Biochemist: How does the starting nanobody sit on its target, a topoisomerase II sequence from Gammaproteobacteria?

Target: MKQFHFSISLTPQEFKLAYSGSVKHVIVLTDEGSRVQIPVMRLQPFLLPNGVFGRFRLIIDHNNKFVRLERL

Starting nanobody: EVQLVESGGGLVQPGGSLTLSCAASGSISGIYMMAWYRQAPGKKRELVAGIYANDLIEYADSVKGRFTISRDNAKNSVYLQMNSLRAEDTAVYYCAVLVFIPSGDIHWGQGTLVTVSS

A model of the two together, with the target as the first chain:
Amino acid sequence: MKQFHFSISLTPQEFKLAYSGSVKHVIVLTDEGSRVQIPVMRLQPFLLPNGVFGRFRLIIDHNNKFVRLERL
Amino acid sequence: EVQLVESGGGLVQPGGSLTLSCAASGSISGIYMMAWYRQAPGKKRELVAGIYANDLIEYADSVKGRFTISRDNAKNSVYLQMNSLRAEDTAVYYCAVLVFIPSGDIHWGQGTLVTVSS
């Protein structure tokens, strides 16, 4: 399993814009300097009236397939 | 095309201070995050400080209270004020810009070397 750590700071408007695109994902730059792509649907459980904010851990398998996203 | 130019690196004694600058040029629309990363020899690259479009600021625990990130939107520039420098801060420092909307493009500078040594 590989792990990546990052912050997300998305307003409701930014979240909506990412969700309305033809490719429904966000790009984050992790603490480790890696670029990772997160489907917006994976962020939706963390959406509050003020947006998606906080520290997160992404866990992927060795084939770079999504395992889980955790709020820290 | 976006180009990032870092400056301000150099040799400094322990306890000293440096200010790093990163100037972004080209068509710069939709910046989500501007950040400083560093990489010491034989170590992984790590986030040092980041500043988001909504002015949220984030620091690595190892630099909190010693480093300050700031930006000047009129100049498309980001700065890192480094105080109370230690030997472990020796690294190549990289400016990074993440353009979130619509593409999520990431741009890296060439790096500027900071050496903290007696």
């Amino acid at each position: 399993m590989k792990q990546f750590h990052f912050s997300i700071s998305l307003t409701p408007q930014e979240f909506k814009l990412a969700y309305s695109g033809s490719v429904k994902h966000v790009i984050v730059l992790t603490d480790e300097g890696s670029r990772v792509q997160i489907p917006v649907m994976r962020l939706q459980p963390f959406l509050l009236p003020n947006g998606v904010f906080g520290r997160f851990r992404l866990i992927i398998d060795h084939n770079n397939k999504f395992v889980r996203l955790e709020r820290l | 095309e976006v180009q990032l130019v870092e400056s301000g690196g150099g040799l400094v004694q322990p306890g000293g201070s440096l200010t790093l600058s990163c100037a972004a040029s080209g068509s710069i629309s939709g910046i989500y995050m501007m950040a400083w990363y560093r990489q010491a020899p034989g170590k992984k690259r790590e986030l040092v400080a980041g500043i988001y479009a909504n002015d949220l600021i984030e620091y690595a625990d190892s630099v909190k209270g010693r480093f300050t990130i700031s930006r000047d939107n009129a100049k498309n520039s980001v700065y890192l004020q480094m105080n109370s420098l230690r030997a472990e801060d020796t690294a190549v420092y990289y400016c990074a810009v993440l353009v979130f909307i619509p593409s999520g493009d990431i741009h890296w500078g060439q790096g500027t070397l900071v050496t903290v040594s007696s």

Structural biologist: Every structure and binding outcome here is a prediction, with no measured affinity behind it. Numbering runs sequentially along each chain, and residues are the nanobody's unless I call them the target's.

Framework Y37, L47 and W108, with CDR3 L98 and I106, cover the stretch from target I27 to R35. F100 and I101 reach toward target A18 and L17. CDR1 and CDR2 gather around target S9.

Biochemist: What does A53G do in CDR2?

Structural biologist: Predicted affinity falls. A53 has no steady target contact, and the design yields no reliable pose. Glycine may make the loop too flexible in this setting.

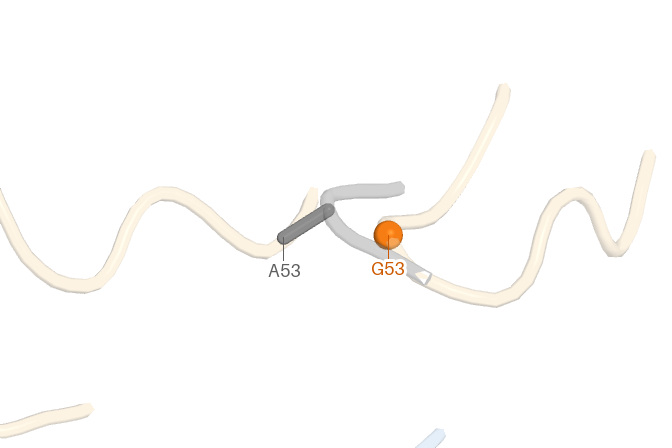
A53G, with the old side chain gray and the new orange; target residues, blue in close-ups, are too distant to appear. In every panel, a dashed line is a polar contact in that particular model; a bond that most other predictions lack is treated as absent in the text.

Biochemist: And E58S, also in CDR2?

Structural biologist: That design is predicted to bind worse. E58 forms a salt bridge with target R55 and a hydrogen bond with target S7, though it lies near the like charge of target D31. The new pose is uncertain, but losing the bridge probably outweighs any relief from repulsion.

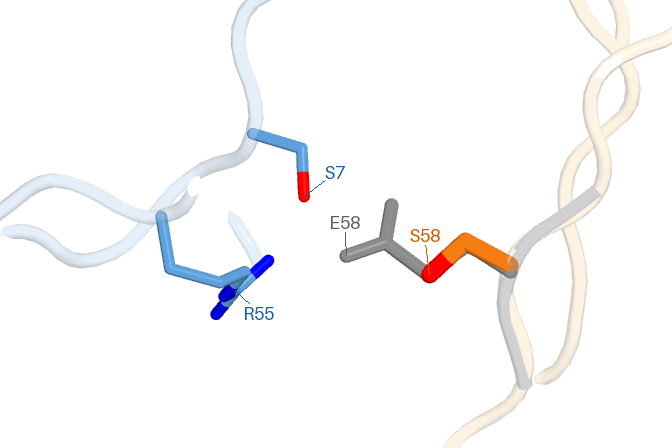
E58S, overlaid on the earlier pose, with target S7 and R55.

Biochemist: What about I106D in CDR3?

Structural biologist: Predicted binding is greatly reduced. I106 rests against target I27, L29 and R35. Aspartate might seem a partner for the arginine, but it would put a charge beside two hydrophobic side chains. That is a likely cost, though no dependable pose confirms it.

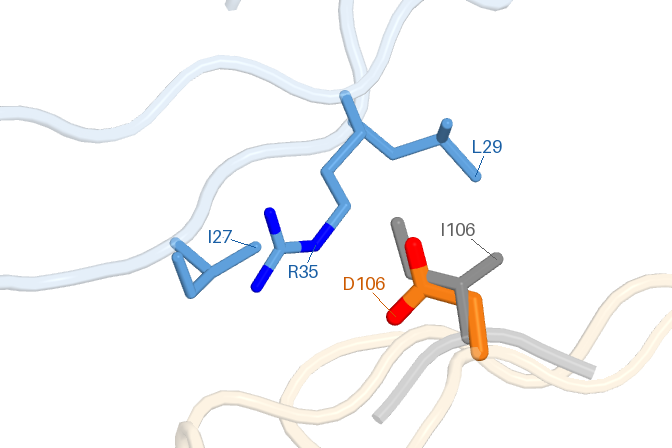
I106D, overlaid on the earlier pose, with target I27, L29 and R35.

Biochemist: How does A96V fare, at the base of CDR3?

Structural biologist: The predicted effect is strongly negative. A96 only grazes target L29, and the valine design has no settled placement. There may be no room for a branched side chain.

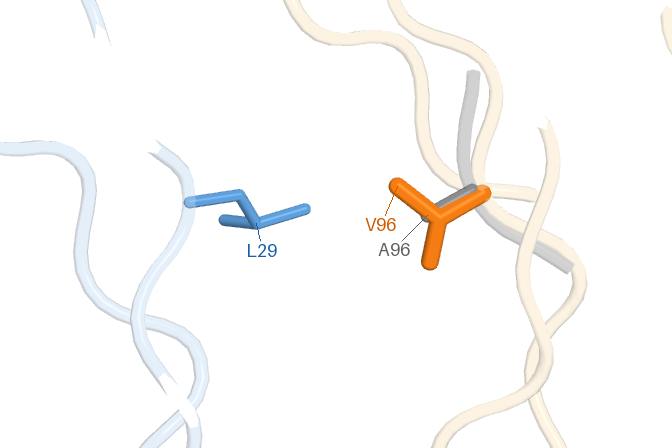
A96V, overlaid on the earlier pose, with target L29.

Biochemist: Y52F removes a hydroxyl from CDR2. What follows?

Structural biologist: It is expected to be a weaker binder. Y52 lies against target S9, and its hydroxyl may suit that polar surface, although phenylalanine's position is unresolved.

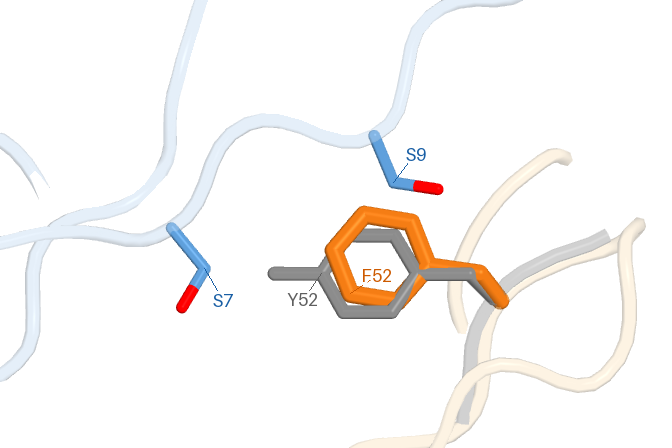
Y52F, overlaid on the earlier pose, with target S7 and S9.

Biochemist: And M33I in CDR1?

Structural biologist: Predicted binding is reduced. M33 brushes target L29. Without a trustworthy new pose, I can only suggest that flexible methionine fits where shorter, branched isoleucine does not.

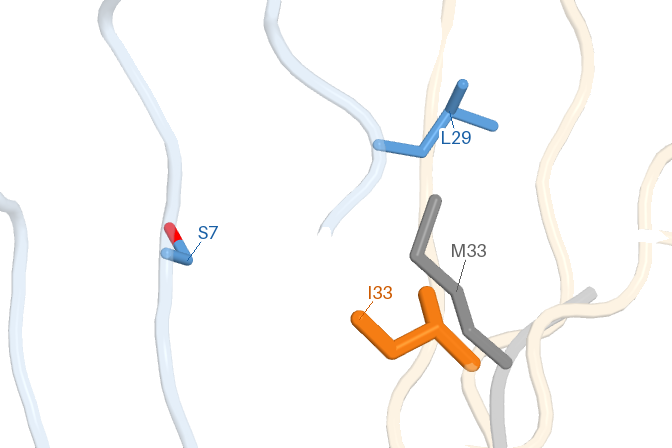
M33I with target S7 and L29.

Biochemist: What happens with L56S in CDR2?

Structural biologist: Predicted affinity falls sharply. L56 makes only glancing contact with target S9, too little to explain the drop, and the serine design cannot be placed reliably. Leucine may help support the loop.

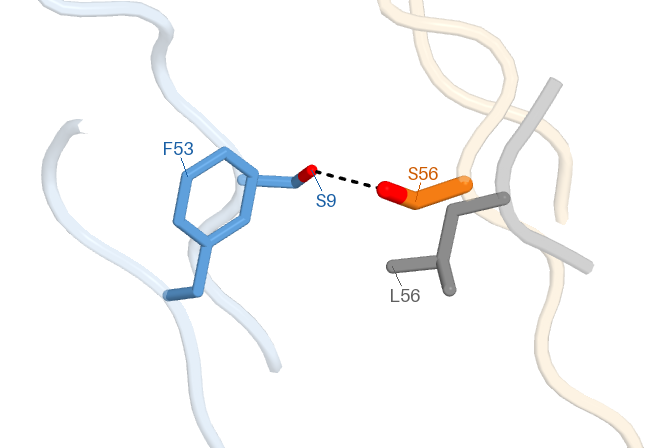
L56S with target S9 and F53.

Biochemist: And P102F in CDR3?

Structural biologist: Predicted affinity rises, and this design replaces the start as the incumbent. Proline has no steady contact, whereas phenylalanine lies against target E14, L17, A18 and V26, with a backbone hydrogen bond to target H25. Framework R45 gains hydrogen bonds to the backbone of target E32 and G33, while F100 loses target L10 and V26. The ring seems to suit this largely hydrophobic patch.

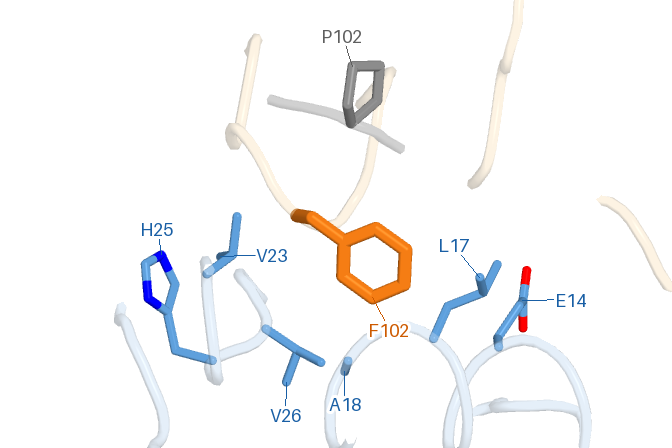
P102F, with the old binder overlaid on the new pose, beside target E14, L17, A18, V23, H25 and V26.

Biochemist: What does A53G do with F102 in place?

Structural biologist: The design is predicted to bind much worse. Again alanine has no lasting contact to lose and glycine gives no clear pose, so the contacts offer no explanation.

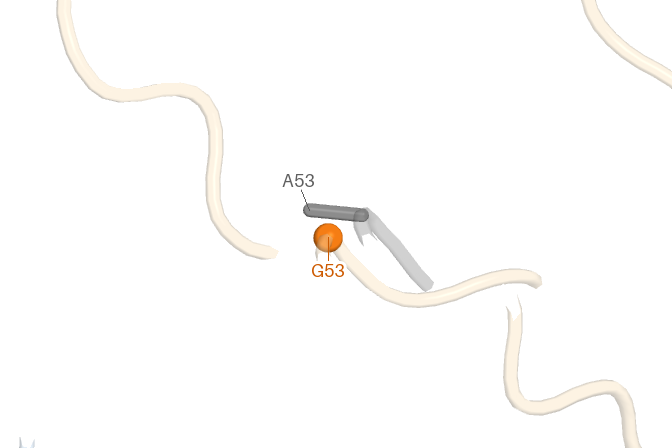
A53G, with no target residue near enough to draw.

Biochemist: How about S103R in CDR3?

Structural biologist: Predicted binding is improved, so R103 joins the incumbent. Both residues hydrogen-bond to target R35 through their own backbone, which leaves the gain unexplained.

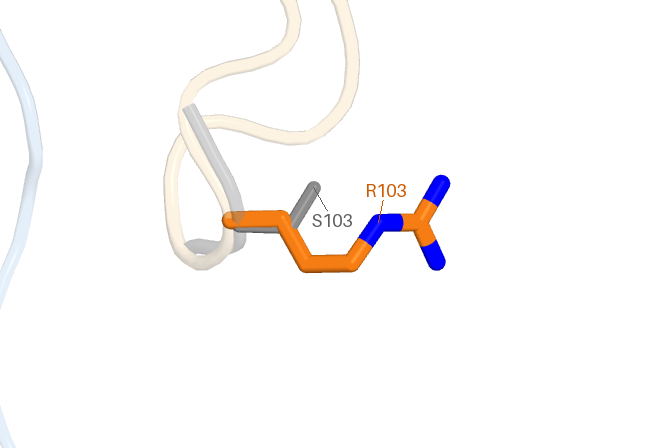
S103R, with no target residue within drawing distance.

Biochemist: What about A53G and N54R together?

Structural biologist: The predicted effect is strongly positive, and both are carried forward. G53 now skims target S9, while R54 trades asparagine's hydrogen bond to that serine for light contact with target S9 and T11. Y52 moves from target S9 to S7, and Y32 no longer rests against target S9. E58 loses its hydrogen bond to target S7 but settles against target R55.

CDR2 may be reseating itself. Since A53G alone is unfavorable in both earlier backgrounds, arginine may either outweigh it or work with it; nothing here separates the two.

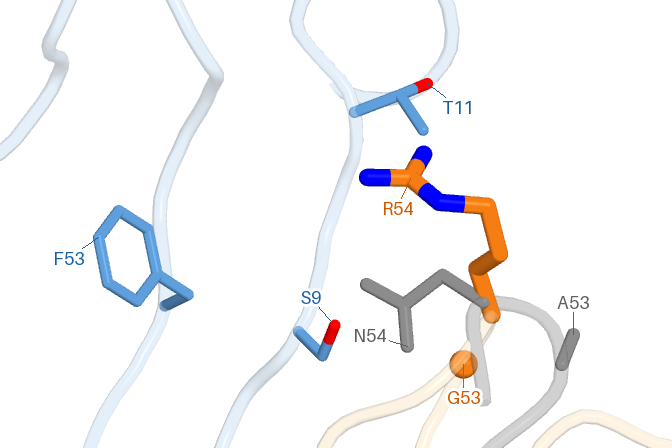
A53G and N54R with target S9, T11 and F53.

Biochemist: And Y32E in CDR1, combined with R103L?

Structural biologist: That is expected to be a far weaker binder. Y32's hydrogen bond to the backbone of target S9 gives way to a negative charge near target E14. L103 makes a backbone hydrogen bond to target R35, where the incumbent's R103 now only brushes target I27 and R35. The pose shifts, parting R45 from target E32 and W108 from target G33. Repulsion is plausible, but either change could contribute.

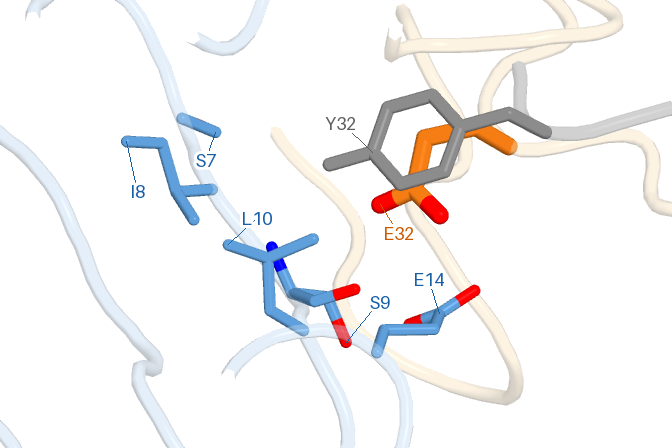
Y32E with target S7, I8, S9, L10 and E14.

Biochemist: How does Y52H compare with the incumbent?

Structural biologist: Predicted affinity falls. Histidine keeps the contact with target S7, and Y32 regains its packing against target S9. E58 recovers its hydrogen bond to target S7, but loses its packing against target R55 and approaches the like-charged target D31. With phenylalanine also unfavorable, this position may need both tyrosine's ring and its hydroxyl.

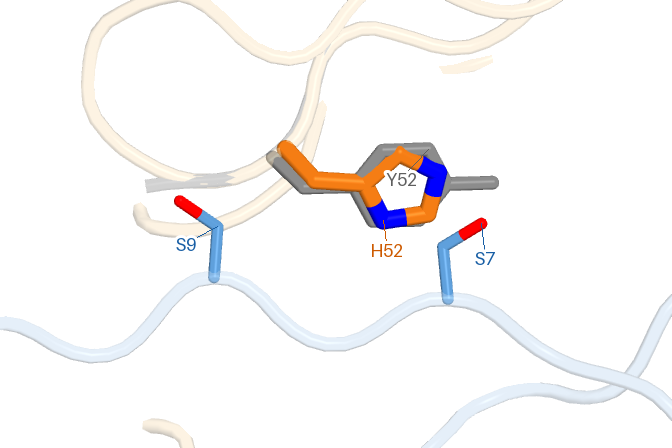
Y52H with target S7 and S9.

Biochemist: What does R103W do?

Structural biologist: The predicted effect is negative. Arginine's faint contacts with target I27 and R35 give way to a backbone hydrogen bond with target R35. Serine makes that bond too, so it does not explain the preference for arginine.

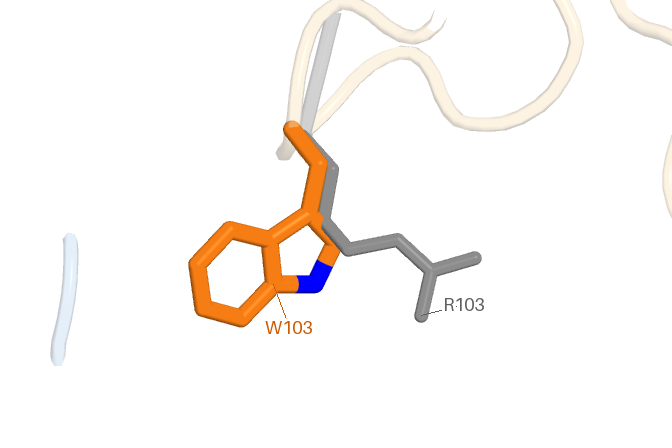
R103W, with no target residue close enough to show.

Biochemist: And G53Y with R103K?

Structural biologist: Predicted binding is much reduced. Yet Y53 adds a backbone hydrogen bond to target S9 and leans on target E14, R54 settles against target T11, and K103 grazes target I27 and R35 as arginine does. These contacts do not account for the loss, and neither change can be blamed alone.

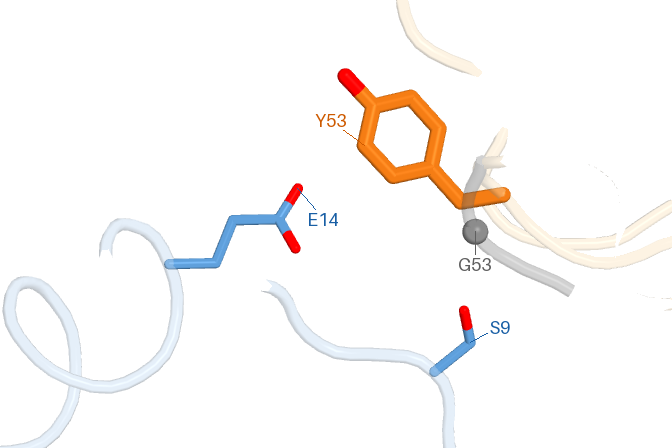
G53Y with target S9 and E14.

Biochemist: What comes of F102S?

Structural biologist: It is predicted to bind worse. The incumbent's ring covers target A18, V23 and V26, whereas serine scarcely reaches target H25 and I27. Y32 gains packing against target S9, apparently too little to replace that hydrophobic contact.

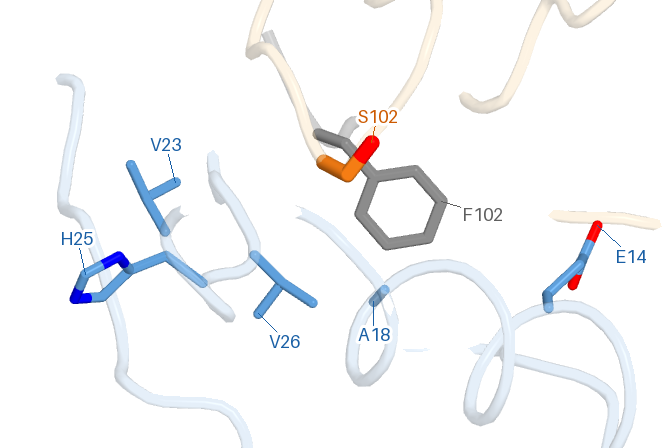
F102S with target E14, A18, V23, H25 and V26.

Biochemist: And G104W in CDR3?

Structural biologist: Predicted affinity falls steeply. G104 sits just within reach of target I27 and R35. No convincing pose emerges for tryptophan, which may crowd the target's strands or disfavor a turn that glycine allows.

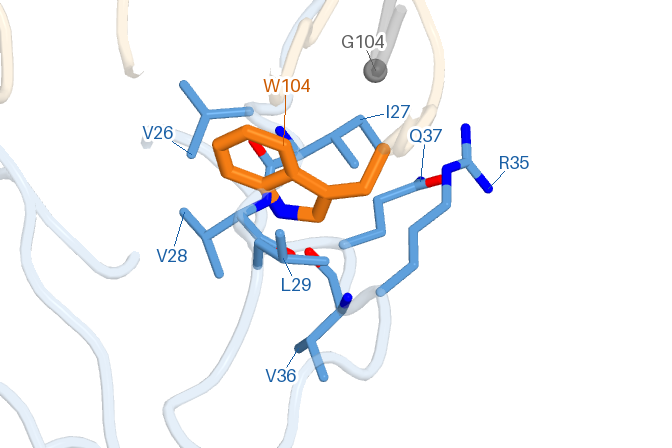
G104W, overlaid on the earlier pose, with target V26 to L29 and R35 to Q37.

Biochemist: Which design comes out best, and what does this target want?

Structural biologist: The incumbent carrying A53G, N54R, P102F and S103R, which is predicted to bind far better than the start and has a confidently modelled interface.

Its sequence: EVQLVESGGGLVQPGGSLTLSCAASGSISGIYMMAWYRQAPGKKRELVAGIYGRDLIEYADSVKGRFTISRDNAKNSVYLQMNSLRAEDTAVYYCAVLVFIFRGDIHWGQGTLVTVSS

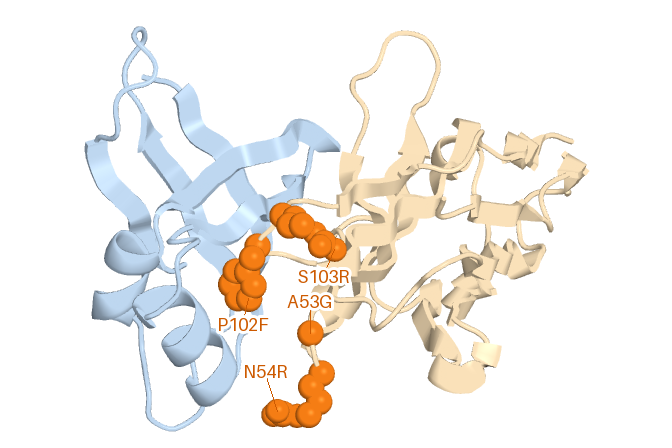
The whole final complex, with the target pale blue, the nanobody pale orange and the side chains that differ from the start as orange spheres.

Structural biologist: The predictions favor hydrophobic coverage of two patches. M33, Y37, I106 and W108 surround target L29. Nearby, I101 meets target L10 and V26, and aromatic F102 covers target A18, V23 and V26. Y32, Y37, R45, L47 and I101 add hydrogen bonds to the target's backbone.

In CDR2 they favor tyrosine at 52 beside target S7, leucine at 56 beside target S9, glutamate at 58 facing target R55, and G53 paired with R54. Arginine is preferred at 103, for unclear reasons.

They disfavor aspartate at 106, serine at 102, isoleucine at 33, added bulk at 96 or 104, G53 on its own, and possibly a negative charge at 32. Even positions that hardly touch the target can matter greatly, and extra contacts do not guarantee higher predicted affinity.